# A nanobody against a metallo-beta-lactamase-like domain

The starting design is a nanobody that rests all three CDR loops and part of its framework against a largely helical surface. Its target is a bacterial metallo-beta-lactamase-like C-terminal domain-containing protein, possibly just one domain of it.

Target: MLPSHGLPFMGLHTRIDDLKAHHAERLDKTLQACAQPATAVQVLKVLFTRPLDAHQLGFATGETLAHLHHLMKLGRVVRTLEEDGVWRYRRA

Starting nanobody: EVQLVESGGGLVQPGRSLTLSCAASGFALRSYDTGWYRQAPGKQRELVAAIVREGIFYADSVKGRFTISRDNAKNSIYLQMNSLRPEDTALYYCAAFSSITFEMYWGQGTQVTVSS

Predicted starting complex, target first:
Amino acid sequence: MLPSHGLPFMGLHTRIDDLKAHHAERLDKTLQACAQPATAVQVLKVLFTRPLDAHQLGFATGETLAHLHHLMKLGRVVRTLEEDGVWRYRRA
Amino acid sequence: EVQLVESGGGLVQPGRSLTLSCAASGFALRSYDTGWYRQAPGKQRELVAAIVREGIFYADSVKGRFTISRDNAKNSIYLQMNSLRPEDTALYYCAAFSSITFEMYWGQGTQVTVSS
Repeated sequence: MLPSHGLPFMGLHTRIDDLKAHHAERLDKTLQACAQPATAVQVLKVLFTRPLDAHQLGFATGETLAHLHHLMKLGRVVRTLEEDGVWRYRRA
Repeated sequence: EVQLVESGGGLVQPGRSLTLSCAASGFALRSYDTGWYRQAPGKQRELVAAIVREGIFYADSVKGRFTISRDNAKNSIYLQMNSLRPEDTALYYCAAFSSITFEMYWGQGTQVTVSS
């Protein structure tokens, strides 16, 4: 985004801080979404509340799985393959 | 101005390798989800490989054959394509996505043709 009033340098620094805060908030939301067993699609819908086109959805899915897998590495989330053949993620 | 510029496409025989490059200007690639899409004739554009935060994801059809990487110093991403098959023939696009602004940036594409 180009600011209409000439603050592009300030916008860049704010953007970096926003990305760090965004990632921290999304990890917390991911953990909260797994309070009950949740599919990756259910977690994605918690993390991305705006409509996504097909190409944006590809990246959004990858980001959702990255958060889930990170929490699994930390021991905060586990997953099970349920009878319908679908992985569900829940808080450990 | 935000730009993504792909290079490295070409005509190759099956079983050969190619490396695609994508250089970004106007923004830092490391701050975006980045990856490669491809569009074969008569098909929809599909995600091939992506770097999203610390995660890397591949389409099942390329897993084990393609490797995505990022060089932050050169502000570039790469796609190493090994064991190429005719079905890999497509126009390959570099892409970047922000999950904050929902902006999607595309390169112009580089053609890869795998033909005996």

Numbering is sequential along each chain. The nanobody surrounds target Phe59 with side chains including Tyr37, Ala50, Phe97 and Met104. CDR2 covers the target helix around Gly62, while CDR3 reaches the target loop from Phe48 to Leu52.

Every structure and binding effect here is computed, not measured. Each variant is compared with its parent, the best design so far, and its replacements carry forward only where stated.

## The Phe59 patch and the neighboring target loop

What does F97V do in CDR3?

Prediction: It is predicted to weaken binding. The binder's Phe97 lies against target Phe48, Gln56 and Phe59. Valine is probably too small to span them, though the variant cannot be placed reliably.

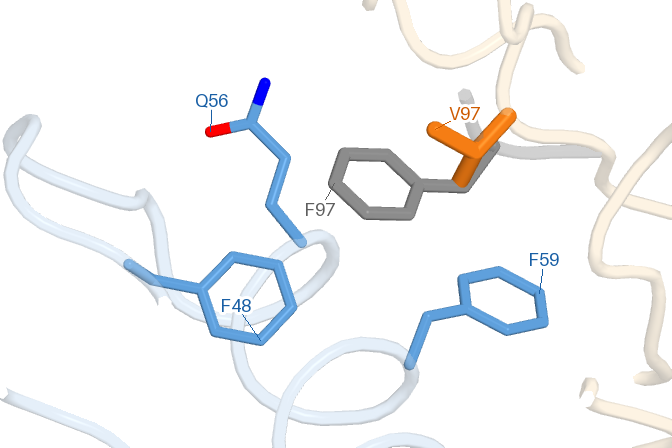
F97V overlaid on the parent's pose, with the old side chain gray, the new one orange, and target Phe48, Gln56 and Phe59 blue. Each close-up shows one of several predicted models, with close polar atoms joined by dashes; the text goes by what most predictions agree on, which may be fewer bonds.

How does S31L/D33Y fare in CDR1?

Prediction: Predicted binding is weaker. In the parent, Ser31 grazes target Leu19, and Asp33 meets target Phe59 near Glu63. Larger side chains may crowd this surface, but the pose is uncertain and neither replacement is isolated.

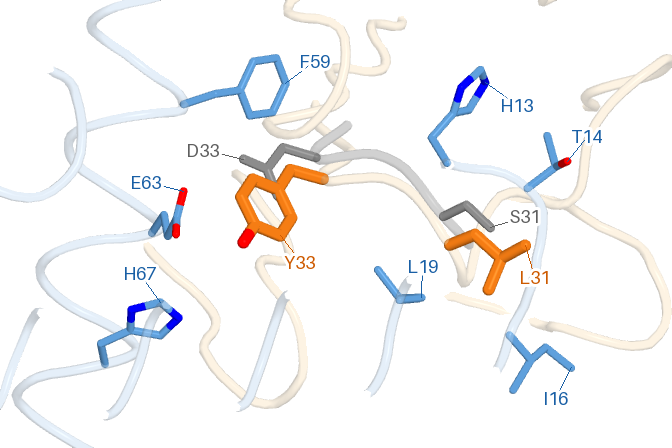
S31L/D33Y with target Leu19, Phe59 and Glu63.

What follows from adding a hydroxyl with F102Y?

Prediction: Predicted binding is stronger, and this variant becomes the parent. The ring keeps its contacts with target Phe48, Arg50 and Leu52, and the backbone still hydrogen-bonds to target Gln56. Tyrosine adds a hydrogen bond to the backbone of target Thr49, a plausible source of the gain.

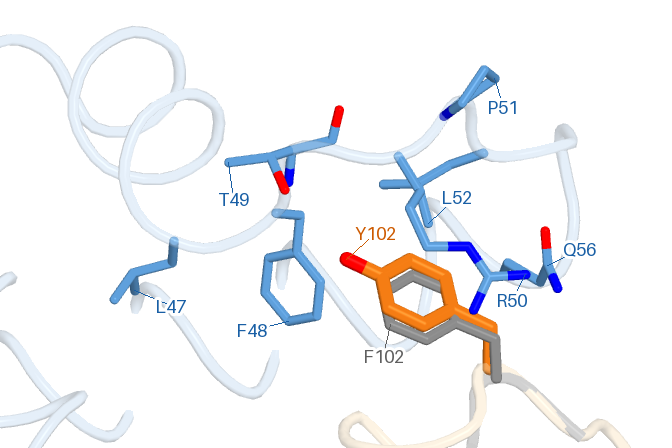
F102Y beside target Phe48, Thr49, Arg50 and Leu52.

Does A96L matter?

Prediction: Predicted binding is essentially unchanged. Alanine and leucine both only skim target Phe59, so the added bulk appears to bury little more of the target.

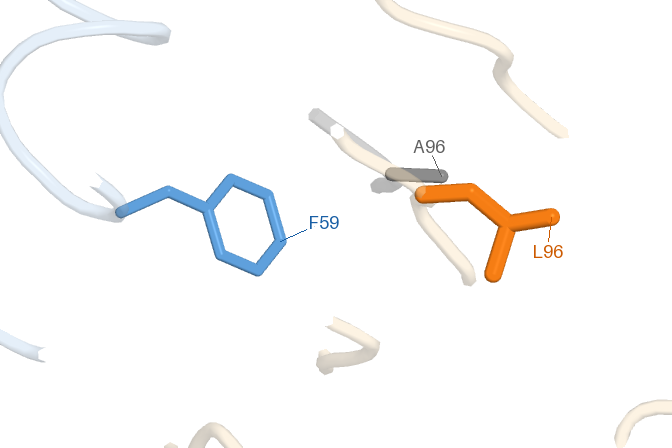
A96L near target Phe59.

What happens with A50I/M104E?

Prediction: The pair is predicted to weaken binding greatly. Binder Ala50 contacts target Phe59, and Met104 lies across target His55, Gln56 and Phe59. No dependable pose emerges; crowding by isoleucine or a charge beside the aromatic ring could each be responsible.

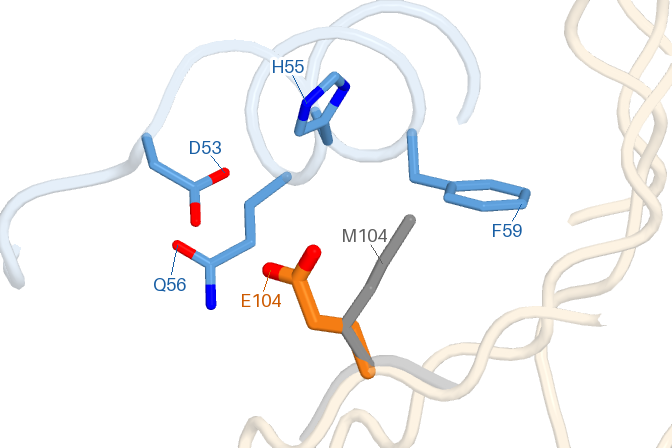
M104E overlaid on the parent's pose, with target Asp53, His55, Gln56 and Phe59.

How do the charge changes in D33R/T101D play out?

Prediction: They are predicted to weaken binding. Binder Arg33 turns a like-charge pairing with target Glu63 into a salt bridge, but approaches the positive target Arg26. Binder residue 101 loses its backbone hydrogen bond to target Arg50, and binder Glu54 leaves target Ala66. These costs may outweigh the bridge.

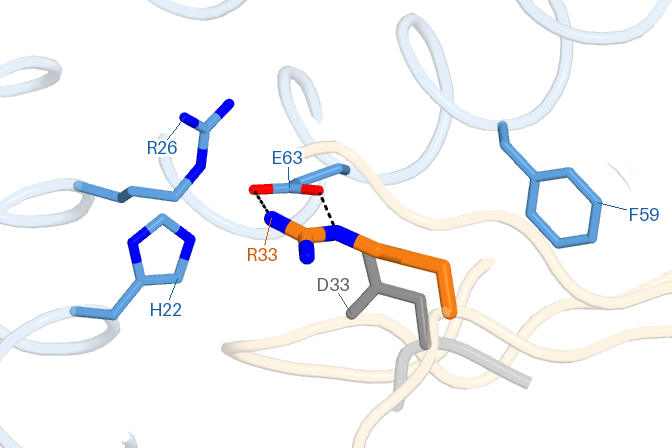
D33R among target His22, Arg26, Phe59 and Glu63.

What is the effect of Y32F/Y102L?

Prediction: Predicted binding is weaker. Binder residue 32 has no stable target contact in this parent or the variant. Leu102 still lies against the target loop but lacks the hydrogen bond to its Thr49, and binder Glu54 loses target Ala66. Which change matters is unresolved.

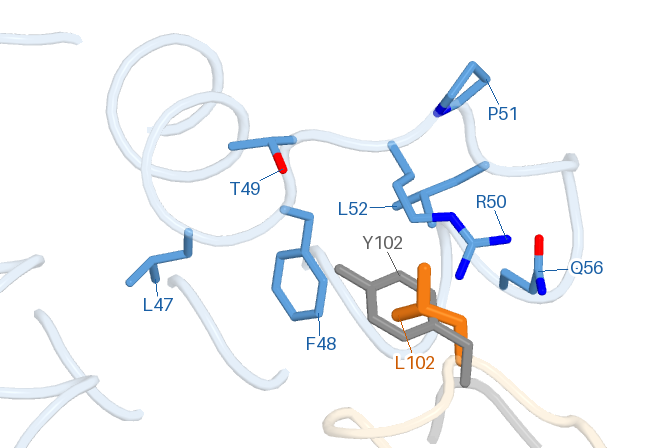
Y102L with target Phe48, Thr49, Arg50 and Leu52.

## The target helices facing CDR1 and CDR2

Where does S31T/R53I lead?

Prediction: It is predicted to strengthen binding, and both replacements carry forward. Where serine only brushed target Leu19, Thr31 rests against target Arg15 and hydrogen-bonds to it. Binder residue 53 trades target His23 for Leu19, a natural partner for nonpolar isoleucine. Either replacement could supply the gain.

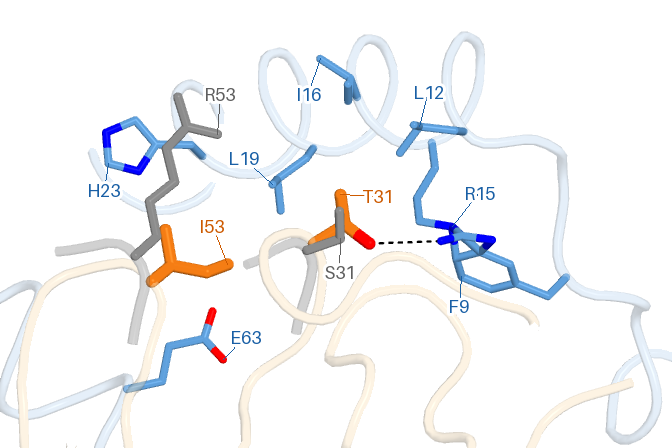
S31T/R53I with target Arg15, Leu19 and His23.

What do two positive side chains, V52K/I100R, bring?

Prediction: Predicted binding is far weaker. Binder Val52 fits against target Gly62 and Glu63, whereas lysine scarcely reaches Glu63. Arg100 keeps target His22 but gives up Leu19. Lost nonpolar packing is a likely cause, despite a new contact between binder Arg30 and target Ile16.

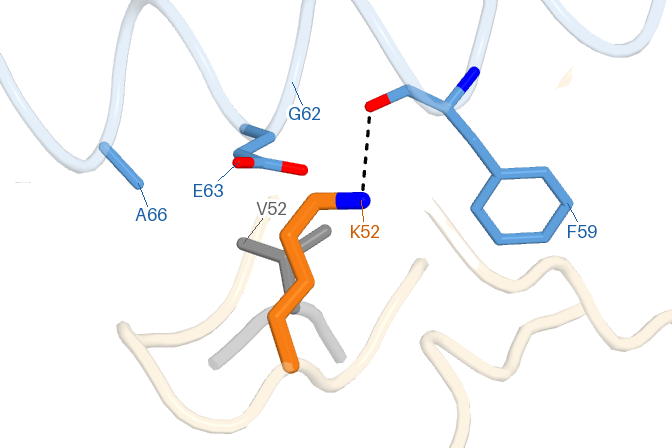
V52K near target Gly62, Glu63 and Ala66.

What if D33N removes a negative charge?

Prediction: The replacement is predicted to weaken binding. Asparagine keeps the contact with target Phe59 and exchanges the apparent repulsion from target Glu63 for a hydrogen bond. That looks favorable, so the contacts do not explain the result.

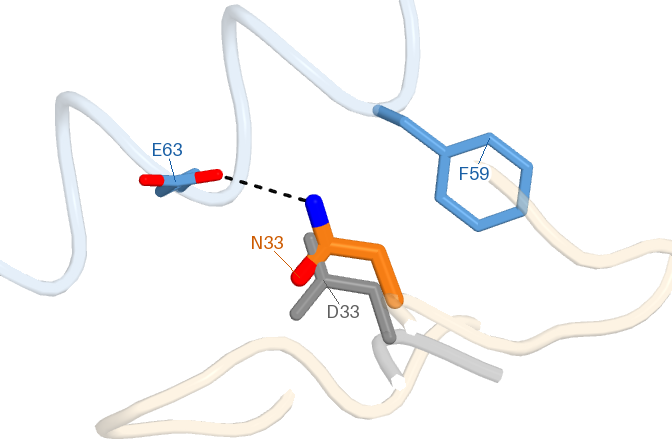
D33N beside target Phe59 and Glu63.

How does replacing two glycines, G26L/G55E, turn out?

Prediction: Predicted binding is stronger, and both replacements join the parent. Binder Leu26 makes only glancing contact with target Pro8. Binder Glu55 reaches beyond glycine's faint touch on target Ala66, lying against Ala66 and His69 and hydrogen-bonding to the histidine. Binder Ile53 also gains target Ala66. The contacts point toward Glu55, but it is not tested alone.

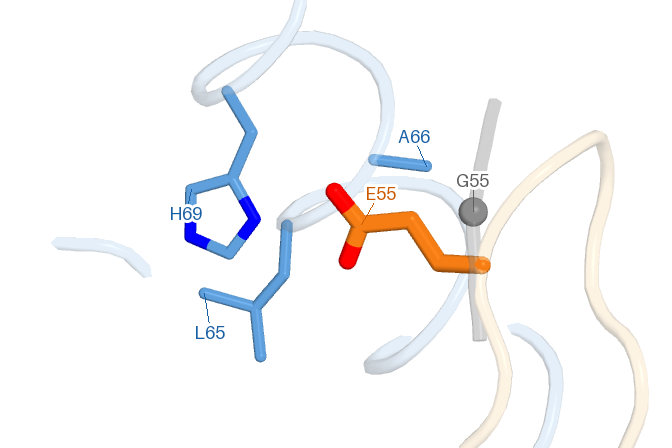
G55E with target Leu65, Ala66 and His69.

## The CDR3 surface and the CDR1 rim

What comes of F27L/Y102L?

Prediction: Predicted binding stays about level. Binder residue 27 loses a marginal contact with target Phe9. Leu102 again keeps its loop contacts without bonding to target Thr49, while binder Ser99 settles against target Glu63. The Thr49 bond therefore seems dispensable in some settings.

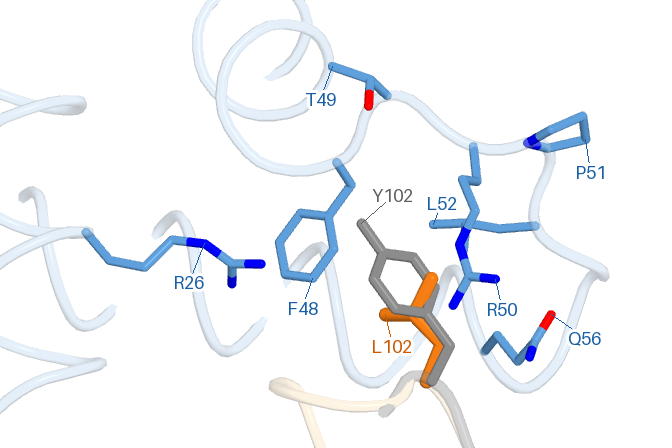
Y102L against target Phe48, Thr49, Arg50 and Leu52.

How does V52A/M104E compare with the parent?

Prediction: Predicted binding is much weaker. The variant has no trustworthy pose, but alanine would cover less of target Gly62 and Glu63, and glutamate would bring charge to target Phe59. Both variants containing M104E fare badly, which casts suspicion on it without isolating it.

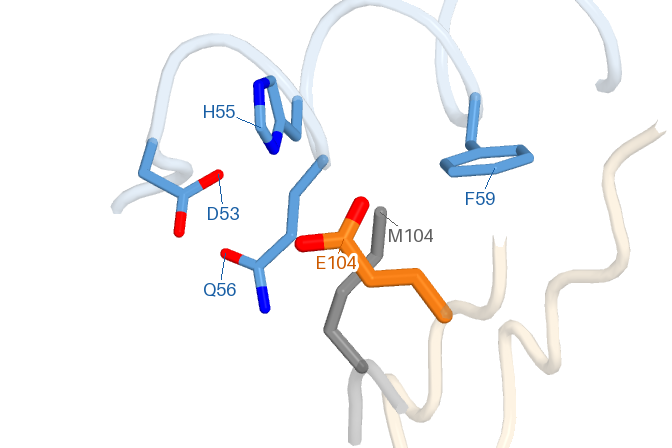
M104E near target Asp53, His55, Gln56 and Phe59.

Does shortening a side chain with L26V change anything?

Prediction: Predicted binding is about the same. Valine loses leucine's slight contact with target Pro8, which suggests that this contact contributes little.

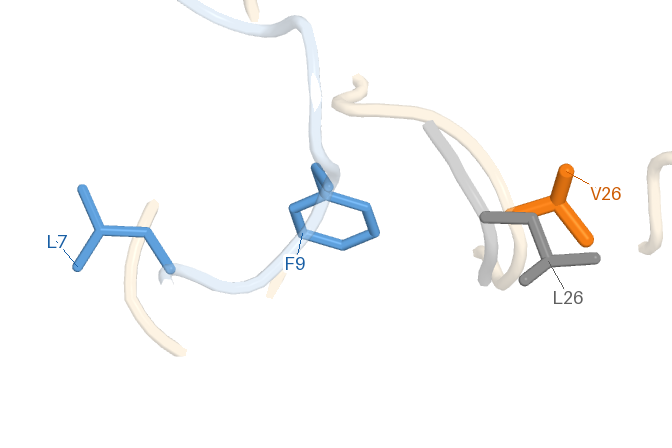
L26V with target Leu7 and Phe9.

What results from Y102Q/M104D?

Prediction: Together they are predicted to weaken binding. Gln102 loses target Phe48 and the Thr49 bond. Asp104 hydrogen-bonds to target Gln56, but gives up target His55 and Phe59 and sits near the negative target Asp53. Polar groups seem poor substitutes for the lost packing.

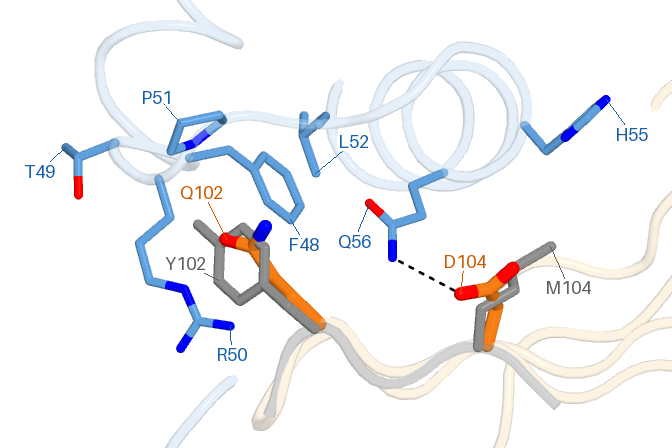
Y102Q/M104D with target Phe48, Arg50, His55 and Gln56.

How does the interface respond to G35D/S99D?

Prediction: Predicted binding weakens sharply. Binder Gly35 lies at the edge of target Phe59, and Ser99 hydrogen-bonds to target His22 and Glu63. The new pose is uncertain, but one aspartate might crowd the ring, while the other would face Glu63 with a like charge and no hydroxyl to donate a bond.

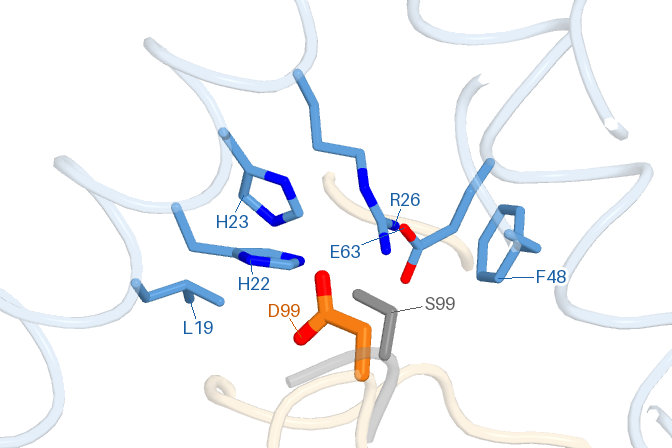
S99D overlaid on the parent's pose, with target His22, Phe48 and Glu63.

What about D33K/Y102D?

Prediction: This pair is predicted to weaken binding severely, and the complex cannot be modelled with confidence. Binder Asp33 normally contacts target Phe59 and Glu63, where lysine may fit poorly. Aspartate at 102 probably cannot cover target Phe48, Arg50 and Leu52 as the ring does.

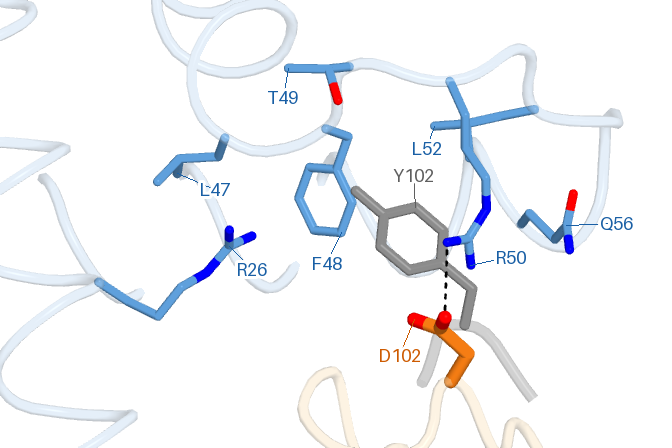
Y102D near target Phe48, Arg50 and Leu52.

What does S98D/I100R do?

Prediction: It leaves predicted binding roughly where it was. Asp98 forms a salt bridge with target Arg15, which serine hardly reached, and binder Ser99 gains a backbone hydrogen bond to target Arg26. Arg100 loses target Asp18 and Leu19 and brings like charge near Arg15. Gains and losses may cancel.

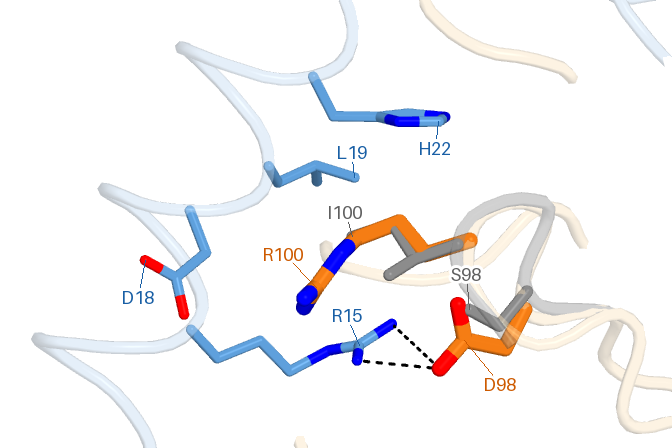
S98D/I100R with target Arg15, Asp18, Leu19 and His22.

How does T34M/Y102V fare?

Prediction: Predicted binding is weaker. Binder residue 34 stays on the fringe of target Phe59, while Val102 keeps target Phe48 and Gln56 but loses Thr49, Arg50 and Leu52. Binder Ala95 and Phe97 lose target Phe59 and Phe48 respectively, and Ser99 rearranges its hydrogen bonds. Valine may be too short to hold CDR3 in place.

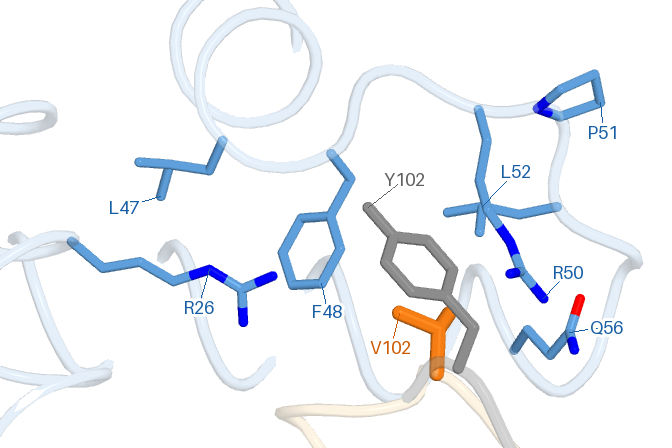
Y102V with target Phe48, Arg50, Leu52 and Gln56.

## The whole interface

The best design carries G26L/S31T/R53I/G55E/F102Y. Its predicted binding is far stronger than the starting design's, and its interface is modelled with confidence.

Final nanobody: EVQLVESGGGLVQPGRSLTLSCAASLFALRTYDTGWYRQAPGKQRELVAAIVIEEIFYADSVKGRFTISRDNAKNSIYLQMNSLRPEDTALYYCAAFSSITYEMYWGQGTQVTVSS

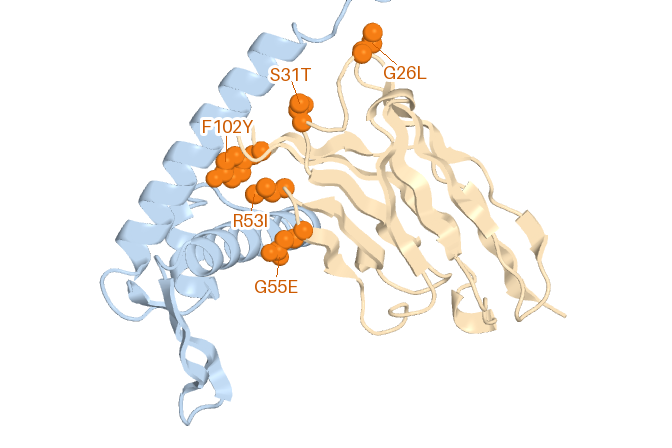
The final complex, with the target pale blue, the binder pale orange and side chains that differ from the start as orange spheres.

The predictions favor a mostly nonpolar enclosure for target Phe59, with a large aromatic at binder position 97, methionine at 104 and a small residue at 50. At binder position 102, tyrosine offers the target loop both packing and a hydrogen bond. Leucine is tolerated there in one setting, while variants with valine, glutamine or aspartate fall behind.

Along the target helices, the favored binder has nonpolar Val52, Ile53 and Ile100, with hydrogen bonds from Thr31 to target Arg15, Glu55 to target His69, and Ser99 to target His22 and Glu63. Binder Asp33 is best kept despite its acidic neighbor, since every variant replacing it has weaker predicted binding.

The predictions discourage shrinking binder Phe97 and, on the less direct evidence of paired replacements, placing charge at binder positions 35, 52, 99, 102 or 104.